# Fitting a helical minibinder to the surface of UreE

A protein surface that mixes hydrophobic side chains with charges and exposed backbone poses a double problem. A binder has to cover the nonpolar atoms while supplying partners for the polar groups it takes out of water. The site considered here, made of strands and loops on the urease accessory protein UreE from Cyanobacteriota, is such a surface.

The target sequence is: MALNLTDRLPPDTSSPVQFTLSLTAEERTRSRHYFETDEGQGVYLRLPRGIVLRHGELLRSEDGKTLVRVLAKPEPVMTVTAPTALDLLRTAYHLGNRHVALEVTESYLRLSPDPVLKTMLEQLGVQVTETIAPFEPEAGAYGHRHTHSKPGDPKSEKDSAHHSHHPHG

The starting binder, 63 residues in three helices, is: SRAELMRLARAFARVSTRREMRRLKRELERVLARAERGGGSEANRAKMRSLRAMIAHLRARLQ

Predicted complex (target, then binder):
Amino acid sequence: MALNLTDRLPPDTSSPVQFTLSLTAEERTRSRHYFETDEGQGVYLRLPRGIVLRHGELLRSEDGKTLVRVLAKPEPVMTVTAPTALDLLRTAYHLGNRHVALEVTESYLRLSPDPVLKTMLEQLGVQVTETIAPFEPEAGAYGHRHTHSKPGDPKSEKDSAHHSHHPHG
Amino acid sequence: SRAELMRLARAFARVSTRREMRRLKRELERVLARAERGGGSEANRAKMRSLRAMIAHLRARLQ
């Protein structure tokens, strides 16, 4: 019997939880979806559309009796570094122009593995390292980026919102 | 060494039982200890970060 998780709460490491929910970045965009917790408990997320779950957030069941902690599951990523902060900023600009889901920090960028983007990044002269890490990309400008972000180009609406759920994996 | 990391990453992605998680965590910790002795190359530091991320995650699940 699956639990309905209806409330999202800020991170709190001191709260005891009954379950953990280890999700990739893509899975954390699914605010109305069925998952199994790490313990094998079925859960239905019934949260507002468009929210994105962050590492450490708590989900509370409809009856208020059960807490589930969201964990950002380490996953294959490309981690980008550069000799200077300016090089990193310029790289983020180019990736943003292609509407890439991107984690942005002072010392690195992170994105999902993509051999085409890897080639482009190497041509820009930055270092690309394939790592296993938690991935928390910047929230999308529109909150509904399913295939790729809109570039301001009419073409970006792409065949349907369902396409981004397919290349799972 | 890269092949070893990718094998461990695939095992990490698929692990489901607590027994398997404890076994994998121990293996990751052994590999991390070796990497810590291996020097300061960028590739080695990236490997250590990957191992630490997987270990921290398994620790959180086993808690």

Every structure and binding outcome here is a prediction, with no measured affinity to support it.

The binder meets UreE with helices 1 and 3. On helix 1, R2 forms a salt bridge with target E130, A9 rests on target I132, F12 lies against target K73 and P74, and A13 makes a backbone hydrogen bond to target K73. On helix 3, S50 and M54 touch target I132, and S50 also hydrogen-bonds to its backbone. A53 sits on target P74, H57 hydrogen-bonds to target S22, and R61 pairs with target D38.

Each step mutates the working design, the best binder so far, and is judged against it. Residues belong to the binder unless marked as the target's.

## The surface around target L71, K73 and P74

Step 1 introduces A13E/A60E, and the modelled interaction gets much stronger. A60, on helix 3, only grazes target L71, whereas the longer E60 lies against it and hydrogen-bonds to target H55. On helix 1, E13 loses the backbone hydrogen bond to target K73 in this model and keeps a light touch. Better coverage of the leucine and a negative charge near the lysine may both contribute, but their effects cannot be separated. Both mutations enter the working design.

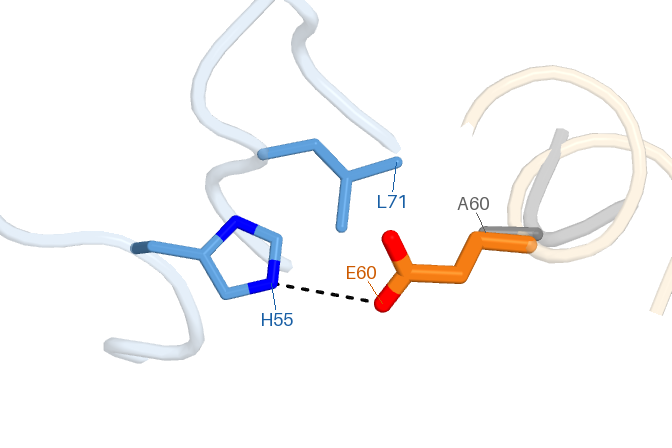
A60E is shown with target H55 and L71, with the old side chain in gray, the new one in orange and the target's residues in blue. Only one of the repeated predictions is pictured each time, with dashes for its possible hydrogen bonds; the description keeps to bonds found in a majority of the models.

Step 2 makes S16T/H57N, which is expected to enhance affinity. Loop residue 16 brushes target D38 as either serine or threonine. N57 keeps the hydrogen bond to target S22 and the contact with target P74, but gives up the histidine's packing against target S22, L71 and K73. Nearby, R61 settles against target S22 and comes close to the like charge of target K73, while E60 loses its bond to target H55. A compact amide may supply the hydrogen bond with less crowding than a ring, though S16T could share the credit. Both mutations are carried forward, and in this working design E13 shows the backbone hydrogen bond to target K73.

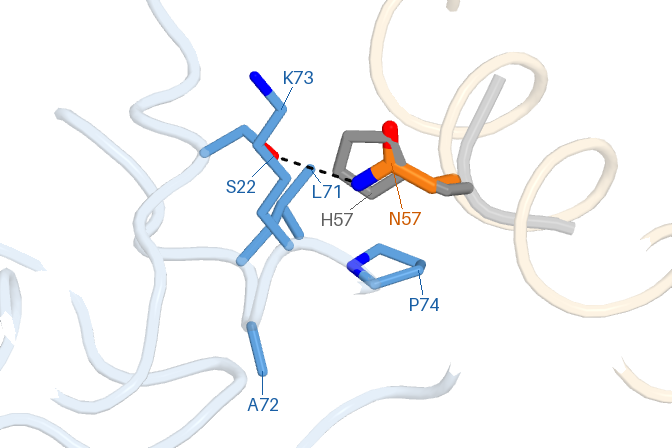
H57N is shown among target S22, L71, A72, K73 and P74.

In step 3, E13H/R61I makes predicted binding much weaker. The variant cannot be placed reliably on the target, so any explanation rests on the old contacts. Isoleucine cannot replace the salt bridge from R61 to target D38, and histidine removes the negative charge beside target K73. Either loss could matter, and neither mutation is kept.

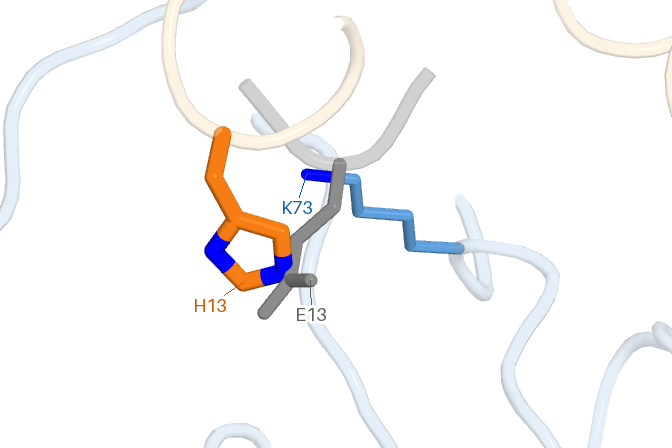
E13H appears beside target K73, with the variant laid onto the working design's pose.

Step 4 tests M21R/N57S and is expected to hurt considerably. In the working design, M21 on helix 2 just reaches target D38, and N57 spans target S22 and P74. No dependable complex emerges for the variant. Serine can form hydrogen bonds but may be too short to do both of the asparagine's jobs, and the effect of the new arginine is unknown. The working design stands.

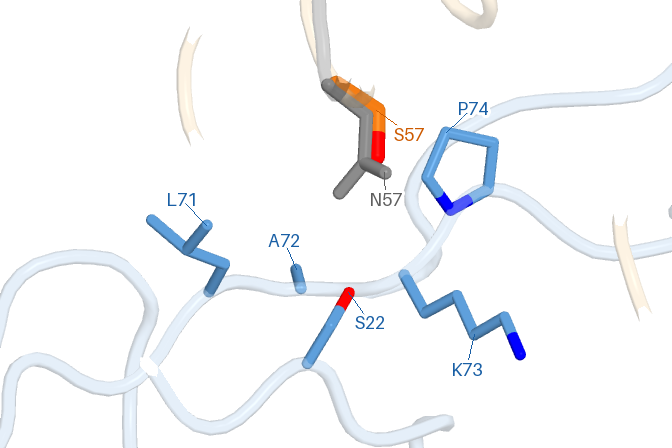
N57S is overlaid on the working design's pose, near target S22 and L71 through P74.

With R2K/F12V in step 5, the modelled interaction gets far weaker. K2 preserves the salt bridge to target E130, but V12 has no steady contact where the phenyl ring covered target K73 and P74. A9 also leaves target I132, R61 leaves target S22, and E13 trades its backbone bond to target K73 for a salt bridge. The pattern suggests that the large ring helps seat helix 1, although this step does not isolate it. The pair is set aside.

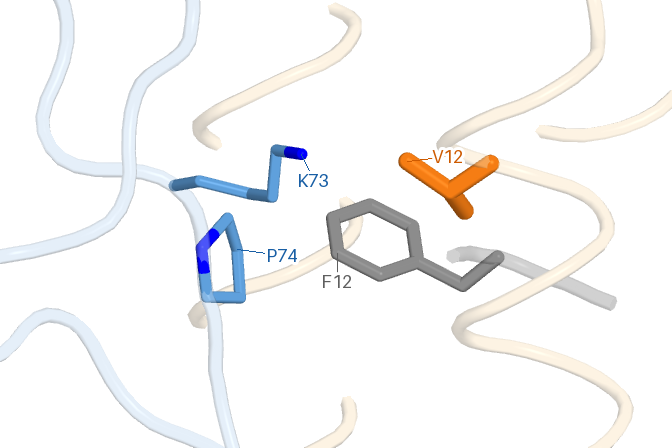
F12V is shown with target K73 and P74.

## Helix 3 and the target strand around I132

Step 6, A46Q/A53K, is expected to reduce affinity sharply. A46 originally skims target T129 and T131, while A53 puts its methyl group against target P74. The variant has no trustworthy bound structure. A long, charged lysine plausibly fits poorly against the proline ring, though the glutamine may also interfere. Both alanines stay.

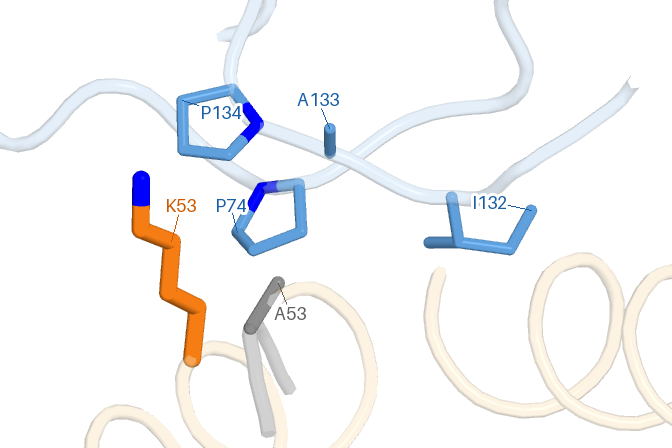
A53K is shown with target P74, I132, A133 and P134.

Step 7 combines M21W/A46D, and predicted binding is much weaker. The binder adopts a different pose, in which neither new residue holds a steady contact. The old residues touched only lightly, M21 at target D38 and A46 at target T129 and T131, so the lost contacts do not explain a change this large. The variant is not retained.

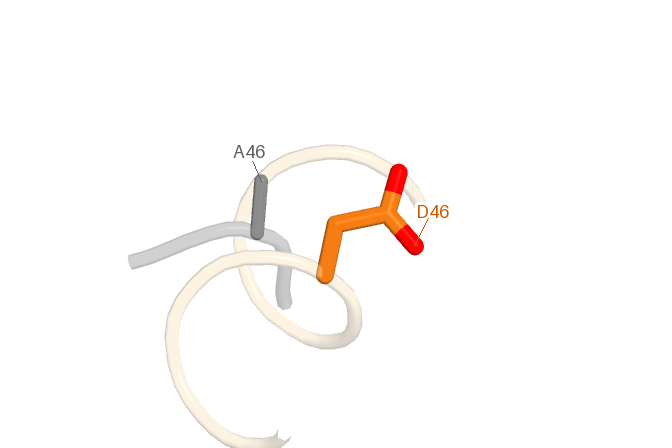
A46D is shown with the old binder laid onto the new pose and no target residue near enough to draw.

For S50Q/R61F in step 8, the modelled interaction weakens greatly. The variant's position is uncertain, but both mutations replace residues with specific polar partners. The short S50 hydrogen-bonds to the backbone of target I132, at a spacing that glutamine may overshoot. Phenylalanine at 61 offers no charge to target D38. The working design is unchanged.

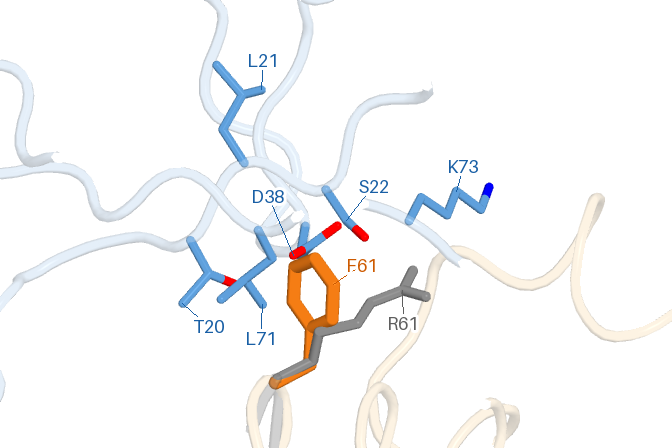
R61F is superimposed on the working design's pose, with target S22, D38 and K73 among the residues drawn.

## The two ends of helix 3

Step 9 brings in A3E/E60M, which is expected to hurt badly. A3 has no steady target contact, E60 leans on target L71, and the variant yields no reliable pose. Methionine would ordinarily suit a leucine neighbor, so the contacts leave this result unexplained. Neither mutation is adopted.

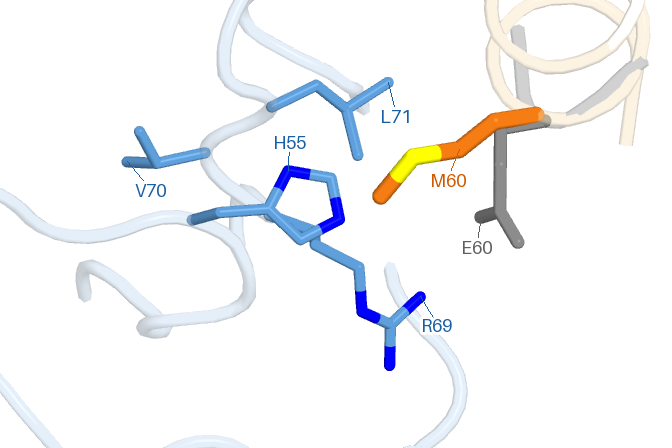
E60M is laid onto the working design's pose beside target H55, R69, V70 and L71.

In step 10, E60F/R61K gives far weaker predicted binding. The binder shifts to another pose, where F60 lies against target R32, H33, Y44 and R46, and K61 hydrogen-bonds to target H33. These replace the old contacts with target L71, S22 and D38. An aromatic ring can thus find new neighbors in a model without improving the complex as a whole. E60 and R61 remain.

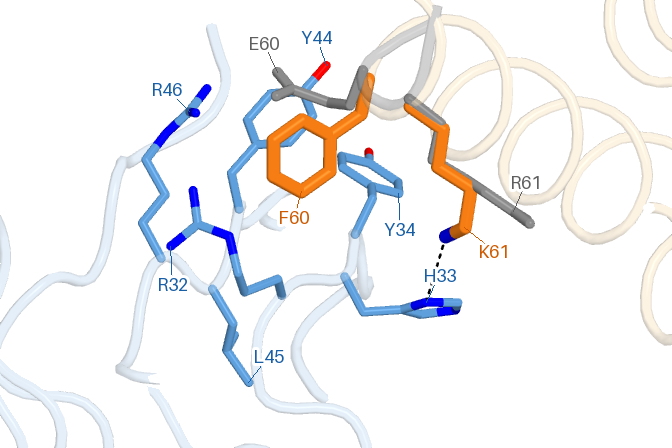
E60F/R61K is shown near target R32, H33, Y44 and R46, with the old binder laid onto the new pose.

Step 11 makes E42M/R49S and leaves predicted binding about the same. Near the start of helix 3, M42 exchanges a glancing contact with target T129 for packing against target Q127. R49 skirts target T129, T131 and I132, and serine keeps only the last of these. Both positions appear peripheral, which would explain their tolerance of such different chemistry. With no clear gain, the working design stays as it is.

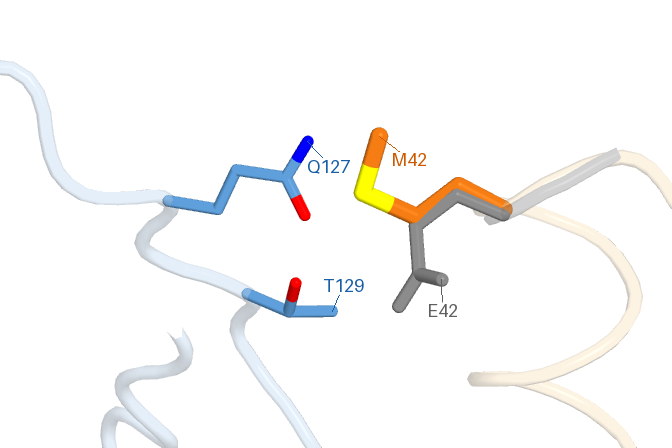
E42M is shown with target Q127 and T129.

## Polar contacts with target S22, K73 and I132

Step 12 tries E13R/N57L, and the modelled interaction becomes much weaker. No bound arrangement is predicted with confidence. Leucine is close to asparagine in size, but its side chain cannot hydrogen-bond to target S22, and arginine would bring a positive charge close to target K73. Both are plausible liabilities, and the pair is dropped.

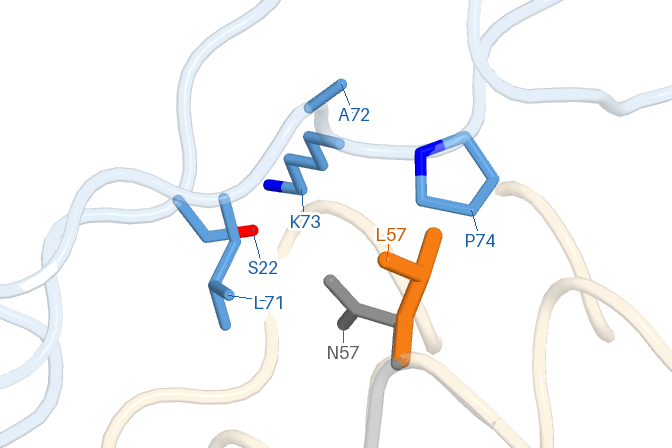
N57L is overlaid on the working design's pose among target S22, L71, A72, K73 and P74.

E42H/S50M, in step 13, is expected to reduce affinity greatly. E42 only brushes target T129, whereas S50 both touches target I132 and bonds to its backbone. The variant's contacts cannot be assigned. Because position 42 accepts methionine in step 11, suspicion falls on the lost hydroxyl and added bulk at 50, although H42 is not cleared. Neither mutation is kept.

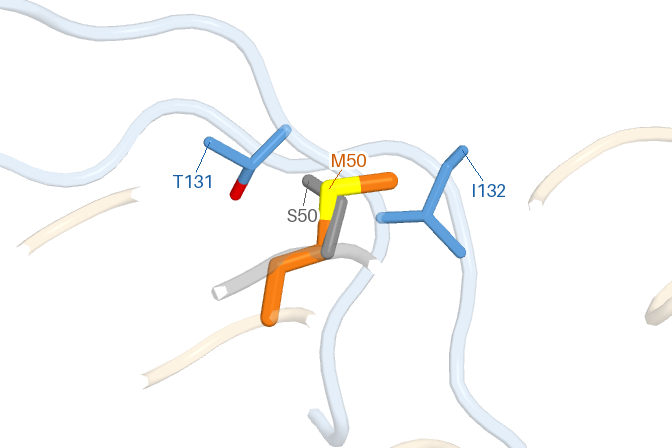
S50M is shown next to target T131 and I132.

Step 14 introduces E42Y/N57F, and predicted binding falls steeply. The model gives no secure placement for the variant. Tyrosine replaces a marginal contact with target T129, while phenylalanine puts a large ring with no hydrogen-bonding group where N57 meets target S22 and P74. The second change seems the likelier cause, and the working design is retained.

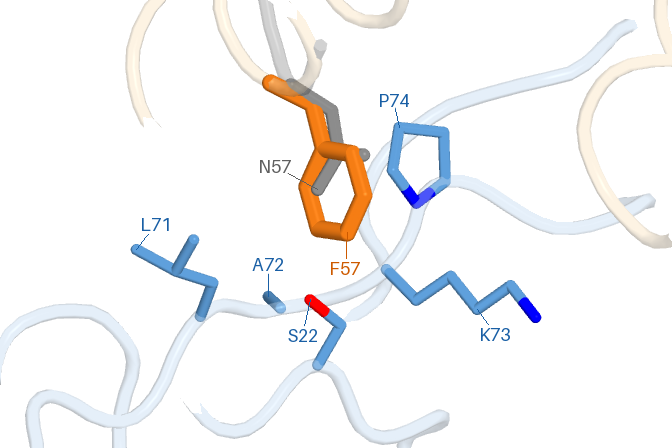
N57F is shown with target S22 and L71 through P74.

In step 15, N57V/R61L is expected to hurt severely. These positions lie one helical turn apart and supply the hydrogen bond to target S22 and the salt bridge to target D38. Aliphatic side chains can make neither, and the variant finds no convincing pose. This part of the target appears to need polar partners, so the hydrophobic pair is a poor match. It is not carried forward.

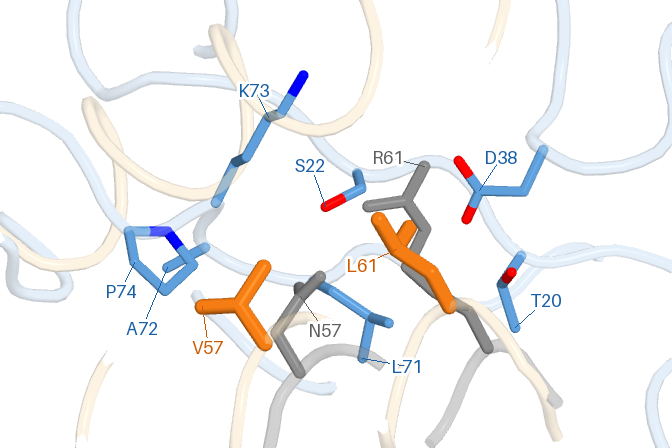
N57V/R61L is laid onto the working design's pose, with target S22, D38, K73 and P74 among the surrounding residues.

Step 16 pairs R2K/E13D, with little change in expected affinity. Here K2 has no steady contact, so the salt bridge to target E130 is lost. D13 keeps the backbone hydrogen bond to target K73 and adds a salt bridge to it, and R61 no longer sits close to that lysine. The gains and losses may cancel. Since R2K is tolerated here, F12V becomes the more probable cause of the decline in step 5. The working design keeps R2 and E13.

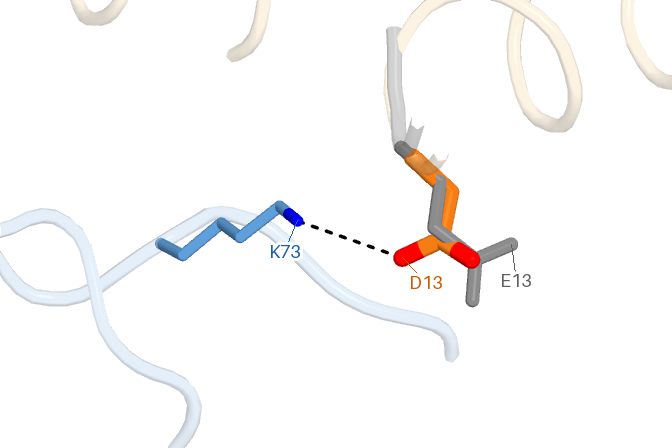
E13D is shown beside target K73.

## From target D38 across to P74

With E60R/R61K in step 17, the modelled interaction is far weaker. The variant cannot be positioned with any certainty. The first mutation reverses the charge of the residue resting on target L71, in the neighborhood of target R69. The second keeps a positive charge but removes the broad guanidinium group that pairs with target D38. Repulsion, poorer geometry or both could be responsible, and the pair is discarded.

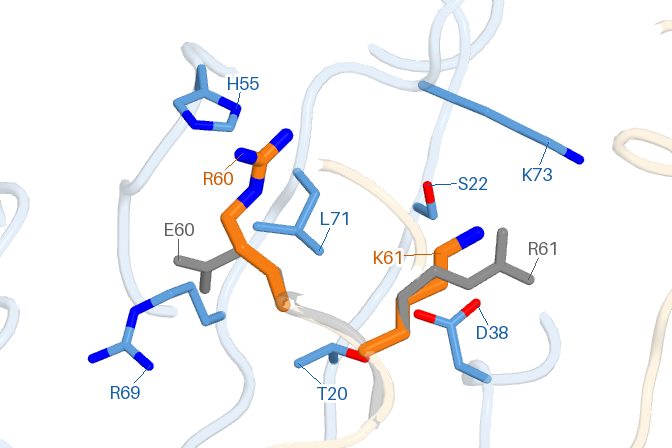
E60R/R61K is superimposed on the working design's pose near target S22, D38, H55, R69, L71 and K73.

Step 18 makes A46S/N57H, and predicted binding is much weaker. S46 gains a hydrogen bond to the backbone of target E130. H57 keeps the bond to target S22 and the contact with target P74, and adds packing against target L71 and K73. Meanwhile, R61 loses its contact with target S22 and its closeness to target K73. This reverses the shift seen in step 2 and suggests that histidine hinders the seating of R61, although neither step changes position 57 alone. Added contacts need not mean a better fit, and A46 and N57 stay.

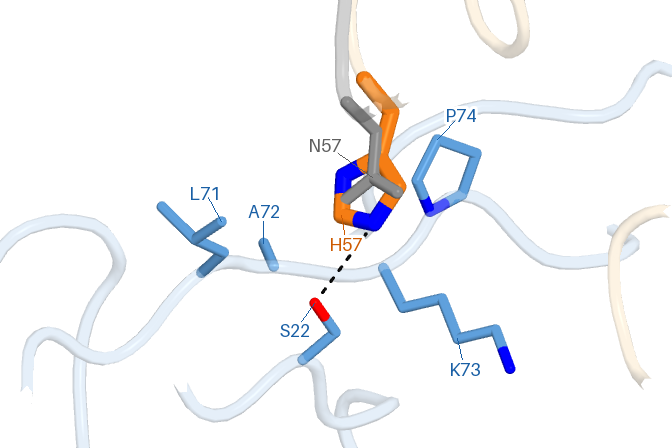
N57H is shown among target S22, L71, A72, K73 and P74.

Step 19, F12I/A53M, is expected to reduce affinity substantially. F12 and A53 approach target P74 from different helices, one with a flat ring and the other with a methyl group. The variant gives no reliable complex to inspect. Isoleucine may cover the proline less well, and methionine may crowd it, so hydrophobic character alone seems insufficient. Neither mutation is taken up.

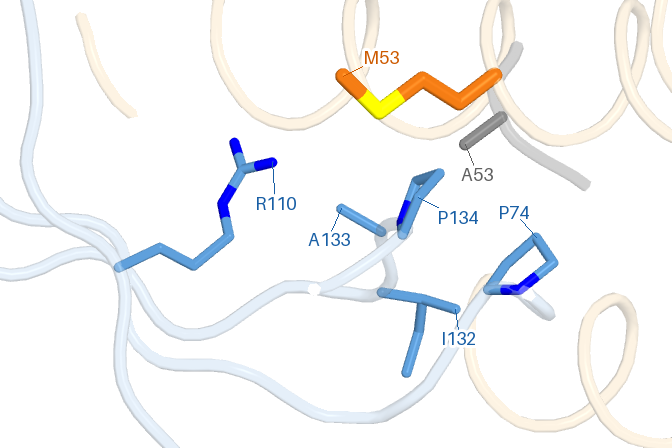
A53M is shown with target P74, R110, I132, A133 and P134.

## The interface as a whole

The best design in the series is the one from step 2, which carries A13E/S16T/H57N/A60E. Its predicted binding is much stronger than that of the starting binder, and its interface is modelled with confidence.

Its sequence is: SRAELMRLARAFERVTTRREMRRLKRELERVLARAERGGGSEANRAKMRSLRAMIANLRERLQ

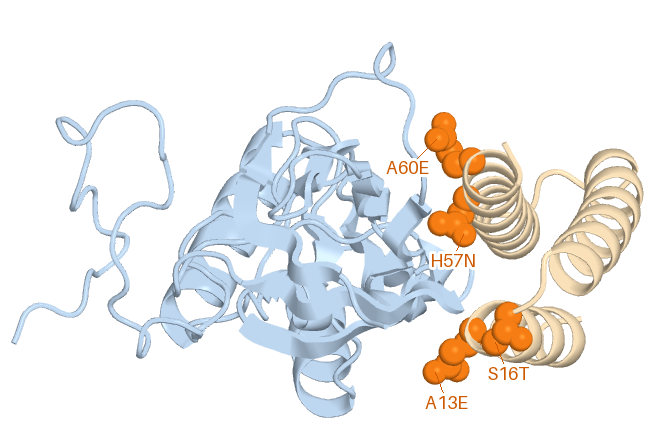
The whole final complex is shown with the target in pale blue, the binder in pale orange and the side chains that differ from the start as orange spheres.

The predictions favor a closely fitted nonpolar center over target P74 and I132. It is built from an aromatic ring at binder position 12, a small side chain at 53, and A9 and M54, which are never varied. Serine at 50 adds a short hydrogen bond to the target backbone.

Around that center, they favor a compact amide at 57 for target S22, arginine at 61 for target D38, an acidic residue at 13 near target K73, and glutamate at 60 against target L71. Positions 2, 42 and 49 appear to allow some variation, but light contact is no guarantee of tolerance, since every variant altered at 21 or 46 has much weaker predicted binding.

Because the mutations come in pairs, each single-position preference is an inference. Taken together, the predictions argue against shrinking F12, enlarging S50 or A53, reversing the charge at 13 or 60, and replacing the polar side chains at 57, 60 and 61 with hydrophobic ones.